A nanobody against a GFA family protein

The target is a GFA family protein from Phenylobacterium sp., possibly a single domain of it.

Target sequence: MKKTYHGSCHCQAVAFEVDLDLQAGTSKCDCSFCTKNRYWKAFAQAKDVRVLQGQDQLTDYQWGPKHLHLWFCKHCGARPYGTGELEELGGAFYAINLACLDDLAPEEWVAAPVFVMDGRHGEYEREADVRGHL

Starting nanobody: QVQLQESGGGLVQPGGSLRLSCTASESLSSINVNGWYRQISGKERELVARIRSSDGSTDYSDSVKGRFTITRDNTKNTVYLQMNSLKRGDTAVYYCNAWLVLGEVLLNIWGQGTQVTVSS

This is the structural model for those sequences.
């Protein structure tokens, strides 16, 4: 079932709430971006996210096909979430960085099932063979 | 849109067996992980079993290990949960679940649920 989590960047300039069911799955990716940023995420429809402050404090980074907005706080550099568009998620969606959820207990986090995408080879539908470093 | 339809629930006595079926509206080859979850009345939904399409590996919760078996039949686009040695504590609504990846996004798809009641 979905729970409400509270998230922020490190300096607190950005704050948000999100309704997530972590047992429904989370993802990692071994592409260069996710590897450099340690980006363990869960996806949410826009209706389940409430940005409480600081959207204007985020800097937009896009790379590759530029389908995703990989936001980061301009002050502290933390990445609370990314955004994109996908019809299967009702249009706008968020990729929530689990590391930015302030009330996510470590035990709850490590218990969540993870799909590790093979982004290193552009084969996102396939799981990566080597994943212990992510 | 991938849709999932469960069937096979019902009333059974303790010690009995049931087989749940989950039929996908599209080929199972497009689905990365299939699973069964259950919700016992008054509790949060919990994992029962998962099976990965890539290598057929399975995961089971400790409460069902040795009693339940998840399998896939790609020719029928159906995932099964064989439930043996049922206990009253297995009474729950059972939900079929699928994970698939579109682009760089992991999607999670749920069925409507089927009731399993274990009672004498």
């Amino acid at each position: 079932m979905k729970k409400t989590y509270h998230g922020s960047c490190h300096c607190q300039a950005v704050a948000f709430e999100v309704d997530l069911d972590l047992q429904a799955g989370t993802s990692k990716c071994d592409c260069s971006f996710c590897t450099k940023n340690r980006y363990w995420k869960a996806f949410a429809q826009a209706k389940d996210v409430r940005v409480l402050q600081g959207q204007d404090q985020l800097t937009d980074y896009q790379w590759g096909p530029k389908h995703l907005h990989l936001w980061f706080c301009k002050h502290c550099g933390a990445r609370p979430y990314g955004t994109g568009e996908l019809e299967e998620l009702g249009g706008a969606f968020y990729a929530i960085n689990l590391a930015c959820l302030d009330d996510l207990a470590p035990e709850e986090w490590v218990a969540a099932p993870v799909f590790v995408m093979d982004g290193r080879h552009g084969e996102y539908e396939r799981e990566a063979d080597v994943r212990g470093h992510l | 849109q991938v849709q999932l339809q469960e069937s096979g629930g019902g009333l059974v006595q303790p010690g009995g067996s049931l087989r749940l079926s989950c039929t996908a509206s599209e080929s199972l080859s497009s689905i990365n992980v299939n699973g069964w979850y259950r919700q016992i009345s008054g509790k949060e939904r919990e994992l029962v079993a998962r099976i990965r399409s890539s290598d057929g590996s399975t995961d089971y919760s400790d409460s069902v290990k040795g009693r339940f078996t998840i399998t896939r039949d790609n020719t029928k686009n159906t995932v099964y949960l064989q439930m043996n040695s049922l206990k009253r504590g297995d009474t729950a609504v059972y939900y079929c679940n699928a994970w698939l990846v579109l682009g760089e996004v992991l999607l999670n798809i749920w069925g409507q649920g089927t009731q399993v009641t274990v009672s004498s």

The site combines strand residues, including Phe43, Phe93 and Phe115, with a helical stretch at Ala24 and loops around Glu88 and Tyr124. The nanobody meets it mainly through CDR3. Structures and binding effects here are all predictions, and nothing has been measured. Numbering is sequential along each chain rather than by an antibody scheme. Edited residues belong to the binder, and the partners they touch belong to the target.

The first design makes E104K and V105M in CDR3, where Glu104 hydrogen-bonds to Tyr124 and Val105 sits against Phe43, Leu86 and Phe93. It scores far below the start, which remains the current lead. The binder can no longer be placed reliably, so either the charge reversal or the longer hydrophobic side chain could be responsible.

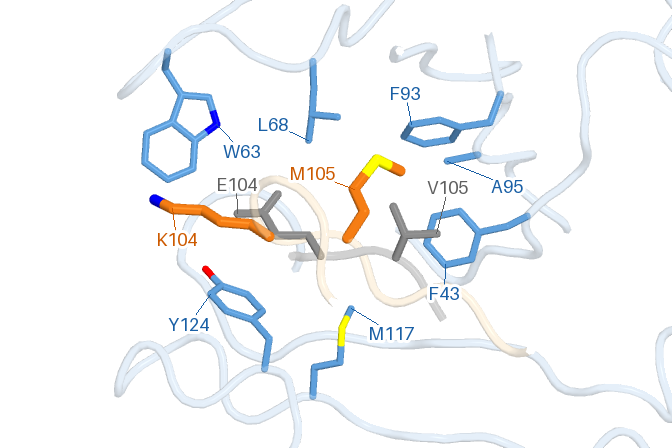
V105M and E104K near target Phe43, Phe93 and Tyr124, with old side chains gray, new ones orange and target residues blue. Each close-up shows one of several predicted models, with close polar atoms joined by dashes; the text goes by what most predictions agree on, which may be fewer bonds.

S29R in CDR1 and S54R in CDR2 replace serines that have no lasting contact with the target. The modelled interface improves, and this becomes the current lead. Arg29 forms a salt bridge with Glu125, while Arg54 lies against Glu127 and the like-charged Arg131. Long, positive side chains plausibly reach an acidic loop that the serines cannot.

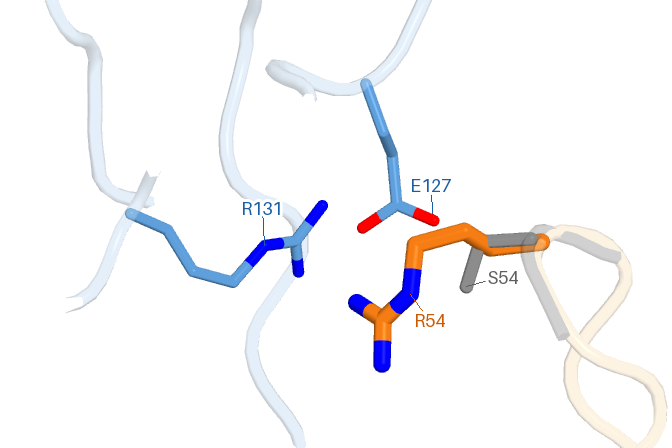
S54R beside target Glu127 and Arg131, with the old binder laid onto the new pose.

N108S shortens a CDR3 residue resting on Ala24. This design scores above the current lead and replaces it. Ser108 keeps the contact and hydrogen-bonds to the Ala24 backbone, although the binder's Tyr37 loses its bond to the Gln23 backbone. A small polar group seems to fit well this close to the target's main chain.

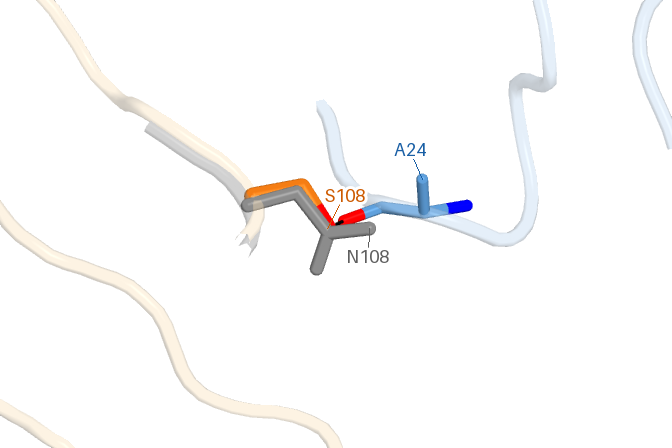
N108S beside target Ala24.

Next come R54Y, at the residue touching Glu127 and Arg131, and V101I, at a CDR3 valine lying against Phe115, Met117, Tyr124 and Glu125. The modelled interface improves, and both are carried forward. Each new residue keeps the same partners. Tyrosine removes the positive charge beside Arg131 and isoleucine adds a carbon in a largely hydrophobic patch, so either may help.

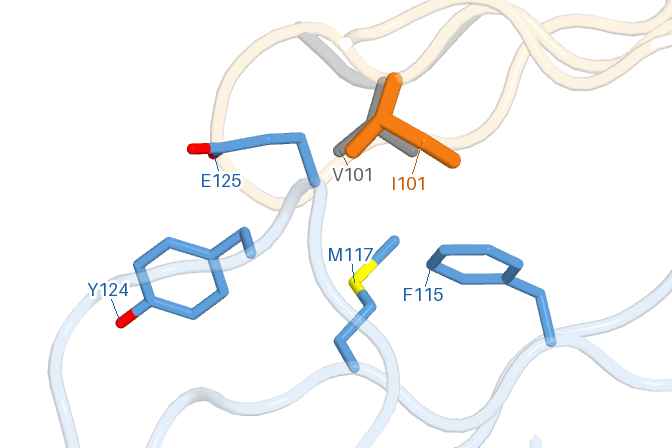
V101I among target Phe115, Met117, Tyr124 and Glu125.

I101V restores the valine in that patch, while E104M replaces a glutamate that touches Leu68 and hydrogen-bonds to Tyr124. The pair scores below the current lead and is dropped. Val101 keeps the same neighbours, but Met104 loses both Leu68 and the hydrogen bond. The cost could come from those losses or from looser packing at 101.

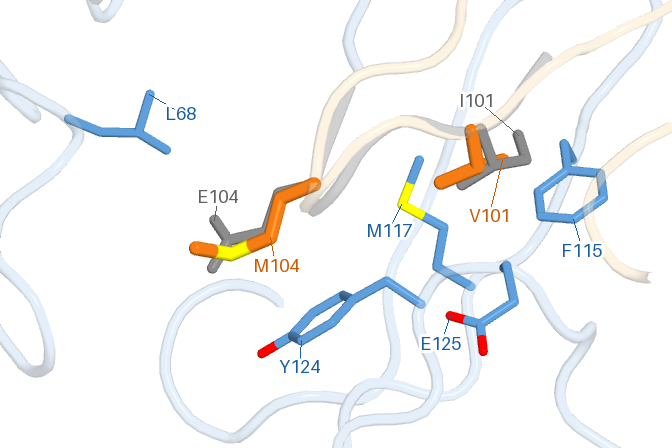
I101V and E104M with target Leu68, Phe115, Met117 and Tyr124.

E104Y changes the same glutamate, together with L106Q at a CDR3 leucine set against Gly25, Ser27, Phe43 and Phe115. The modelled interface deteriorates sharply, and neither edit is kept. The binder shifts, Tyr104 lacks the hydrogen bond to Tyr124, and Gln106 bonds to Ser27 but leaves Phe43. A polar amide is probably a poor substitute for leucine between aromatic rings.

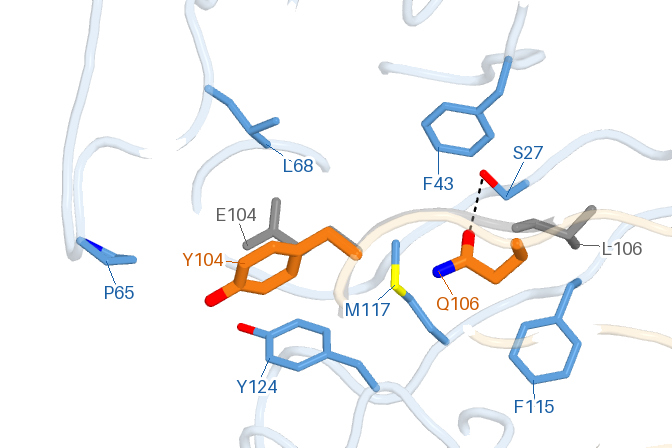
L106Q and E104Y with target Ser27, Phe43, Phe115 and Tyr124.

Another design combines S57G, W99K and L102H. Ser57 in CDR2 has no regular partner. In CDR3, Trp99 hydrogen-bonds to the Ala24 backbone and covers Gly25, Pro113, Val114 and Phe115, while Leu102 touches Leu86 and Glu88. The result scores far below the current lead and is discarded. No dependable binding position emerges. Trading the broad indole ring for a flexible, charged chain is the likeliest cause, though it is not tested alone.

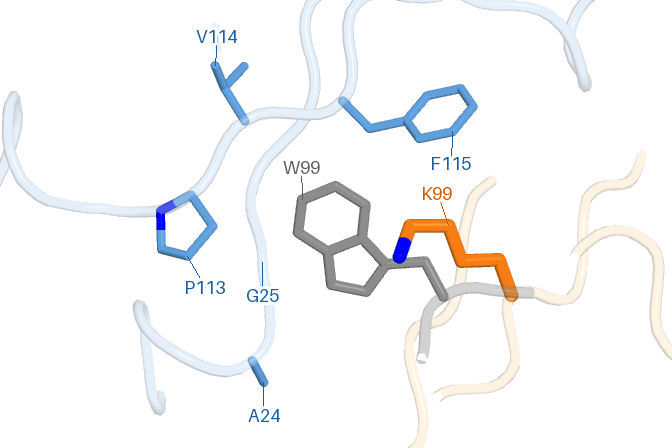
W99K with target Ala24, Gly25, Pro113, Val114 and Phe115.

Y54M removes the ring beside Glu127 and Arg131, and L102F puts one against Leu86 and Glu88. Here the modelled interface deteriorates, so the current lead stands. Met54 touches Glu127, Ala128 and Asp129, and Phe102 finds no new partner. Methionine may suit this polar loop less well than tyrosine, but several contacts elsewhere also disappear.

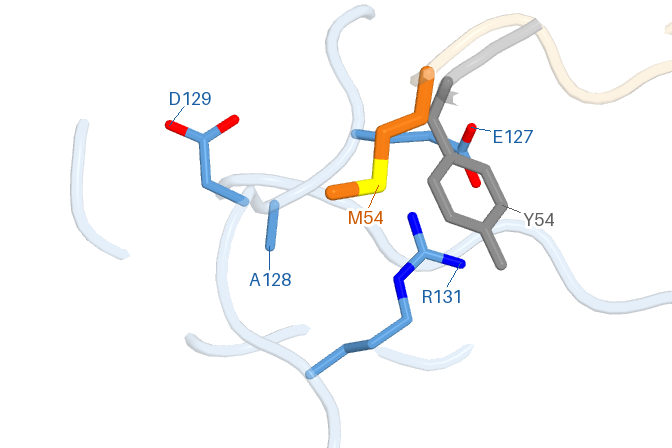
Y54M near target Glu127, Ala128, Asp129 and Arg131.

V105P alters the valine against Phe43, Leu86 and Phe93, and S108F the serine bonded to Ala24. Scoring far below the current lead, this design is set aside. Its placement on the target is too uncertain to read contacts from. Proline may distort CDR3, and phenylalanine may crowd the target's backbone.

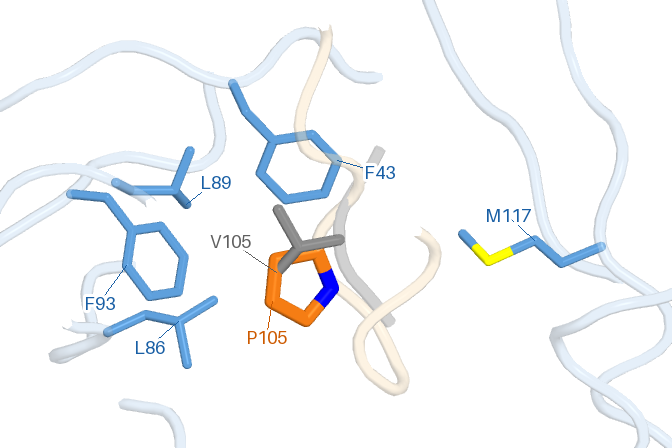
V105P with target Phe43, Leu86 and Phe93.

N32T, R50M and G103K span all three CDRs. Asn32 only grazes Phe115 and Glu125, Arg50 rests on Pro113, and Gly103 brushes Tyr124. The modelled interface improves, making this the current lead. Thr32 settles against Phe115 and Glu125, whereas Met50 has no consistent partner and Lys103 just skims Leu86. The binder's Val33 and Tyr54 also gain contact with Phe115, and its Arg52 gains a salt bridge to Glu127. Closer packing around Phe115 may explain the gain, though no single edit can be credited.

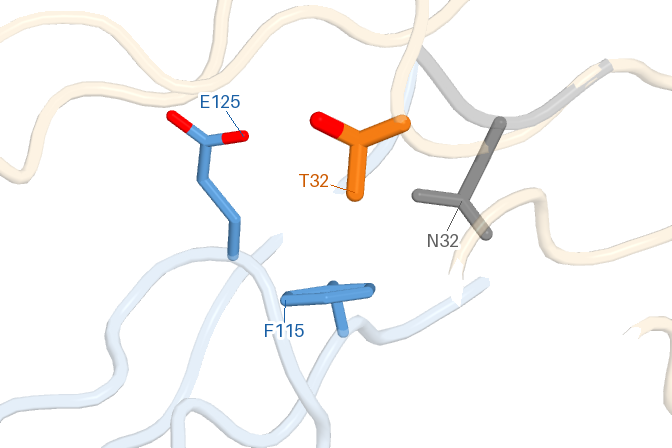
N32T beside target Phe115 and Glu125.

I101L, L102A and S108L change the isoleucine in the Phe115 patch, the leucine against Leu86 and Glu88, and the serine at Ala24. The design scores below the current lead and goes no further. Leu101 loses Phe115 and Met117, and Ala102 loses Leu86. Leu108 reaches Pro113 and bonds to Ala24 through its backbone, but the binder's Trp99 loses its own bond there. Thinner hydrophobic packing is a likely cost.

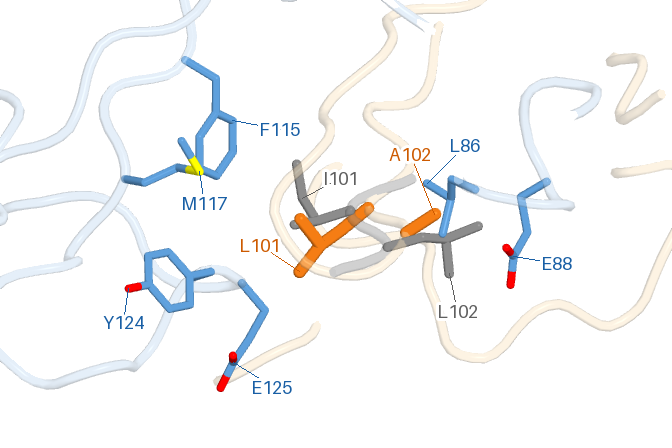
I101L and L102A with target Leu86, Glu88, Phe115 and Met117.

Y54M is now paired with L106F. In the current lead, Tyr54 touches Phe115 and Arg126 and hydrogen-bonds to the side chain and backbone of Glu127, while Leu106 contacts Phe43 and Phe115. The modelled interface deteriorates greatly, and the pair is rejected. Met54 retains only Arg126, and Phe106 leaves Phe43 for Gly25, Thr26 and Ser27. Both the lost hydrogen bonds and the ring's different fit probably matter.

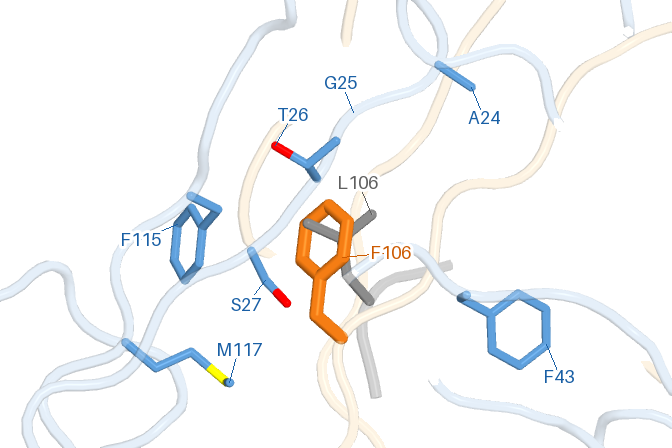
L106F with target Gly25, Thr26, Ser27, Phe43 and Phe115.

Y54R replaces that same tyrosine, and V105I lengthens the valine against Phe43, Leu86 and Phe93. This scores below the current lead, which is retained. Arg54 holds no stable contact, so a residue that featured in an earlier gain seems a poor replacement for tyrosine. Ile105 exchanges Leu86 for Leu68 and Leu89, and the binder's Leu106 loses Phe43.

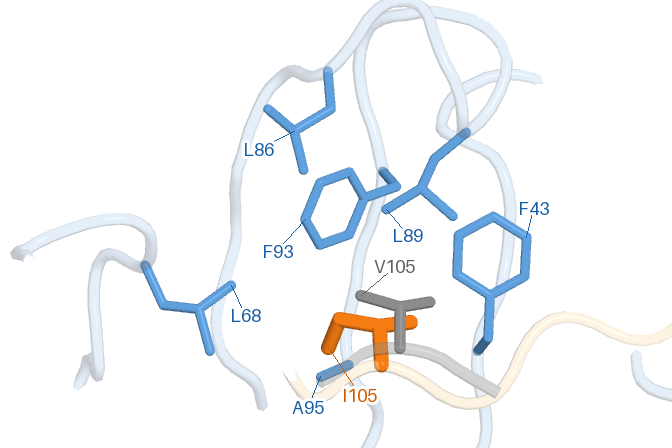
V105I among target Phe43, Leu68, Leu86, Leu89 and Phe93.

Y54L, L107Y and S108N alter the tyrosine bonded to Glu127, a CDR3 leucine against Leu86, Glu88 and Leu89, and the serine at Ala24. The modelled interface deteriorates severely, and none is adopted. Leu54 touches only Arg126, while Asn108 still bonds to Ala24. Tyr107 keeps Leu89 and reaches Phe43, which the binder's Leu106 loses. The missing bonds to Glu127 and the rearranged packing are both plausible causes.

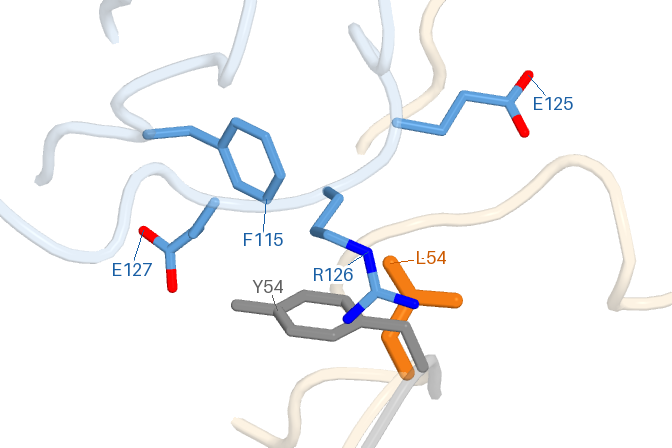
Y54L near target Phe115, Arg126 and Glu127.

L102Y and L106I replace the leucine against Leu86 and Glu88 and the one against Phe43 and Phe115. The design scores about level with the current lead, which stays. Tyr102 retains only Glu88, and Ile106 keeps Phe43 while exchanging Phe115 for Met117. The binder's framework gains contacts with Gln23 and Pro113, perhaps offsetting the losses.

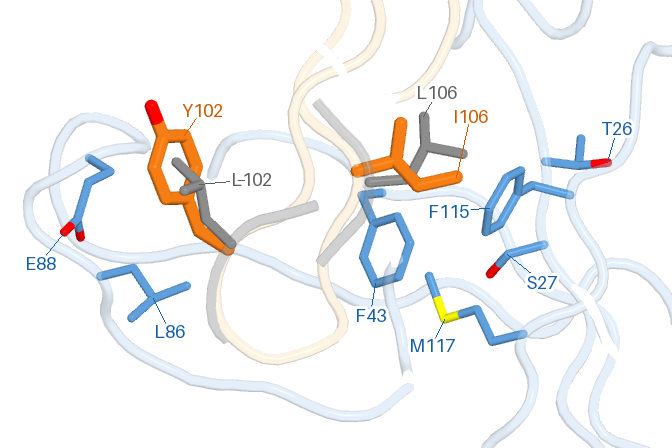
L106I and L102Y with target Phe43, Glu88, Phe115 and Met117.

V105W alone enlarges the valine against Phe43, Leu86 and Phe93. It scores below the current lead and is not kept. Trp105 touches Lys41, Leu68, Leu89, Phe93 and Ala95, but leaves Phe43 and Leu86, and the binder's Leu106 loses Phe43 too. The ring appears too bulky to sit where valine does, and its wider reach does not compensate.

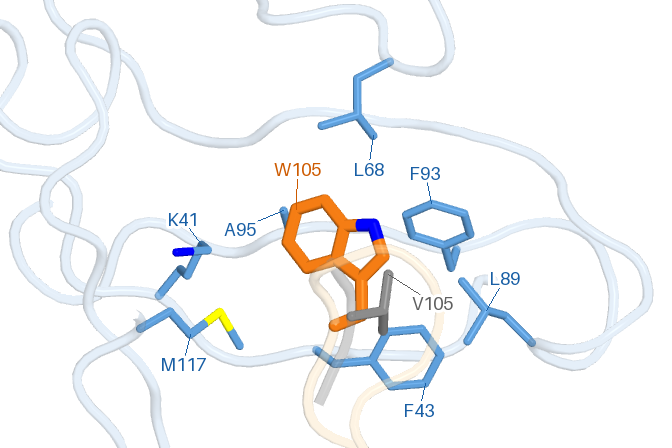
V105W among target Lys41, Phe43, Leu68, Leu89 and Phe93.

The best design overall is the one completed by N32T, R50M and G103K, which also carries S29R, S54Y, V101I and N108S. It scores far above the start, and its interface is predicted with confidence.

Final nanobody: QVQLQESGGGLVQPGGSLRLSCTASESLRSITVNGWYRQISGKERELVAMIRSYDGSTDYSDSVKGRFTITRDNTKNTVYLQMNSLKRGDTAVYYCNAWLILKEVLLSIWGQGTQVTVSS

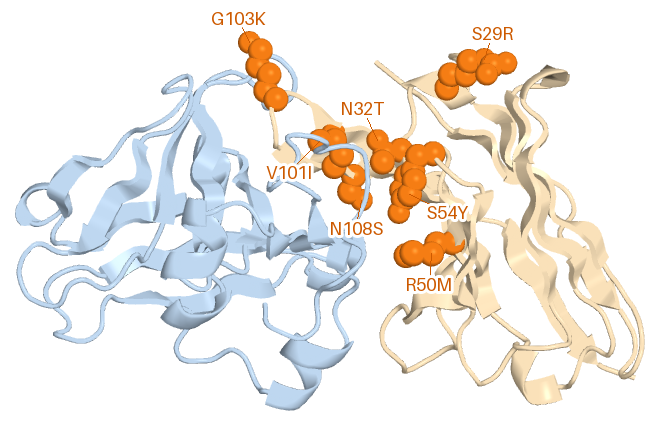
The final complex, with the target pale blue, the binder pale orange and side chains that differ from the start as orange spheres.

The predictions favor a binder that covers the target's Phe43 and Phe115 with closely fitted hydrophobic side chains. In CDR3, that means tryptophan at 99, isoleucine at 101, a compact valine at 105, and leucine at 102, 106 and 107, with isoleucine apparently tolerated at 106. Around this core, they favor serine at 108 for the Ala24 backbone, glutamate at 104 beside Tyr124, threonine at 32 against Phe115, and Arg52 and Tyr54 to engage Glu127. The evidence is clearest at 105 and 108, where edits are tested singly. Changes to avoid include extra bulk at 105, a polar or aromatic residue at 106, and removal of the binder's Trp99 or Tyr54. Every design seen to pull position 106 away from the target's Phe43 is predicted to fare worse, even when it gains contacts elsewhere.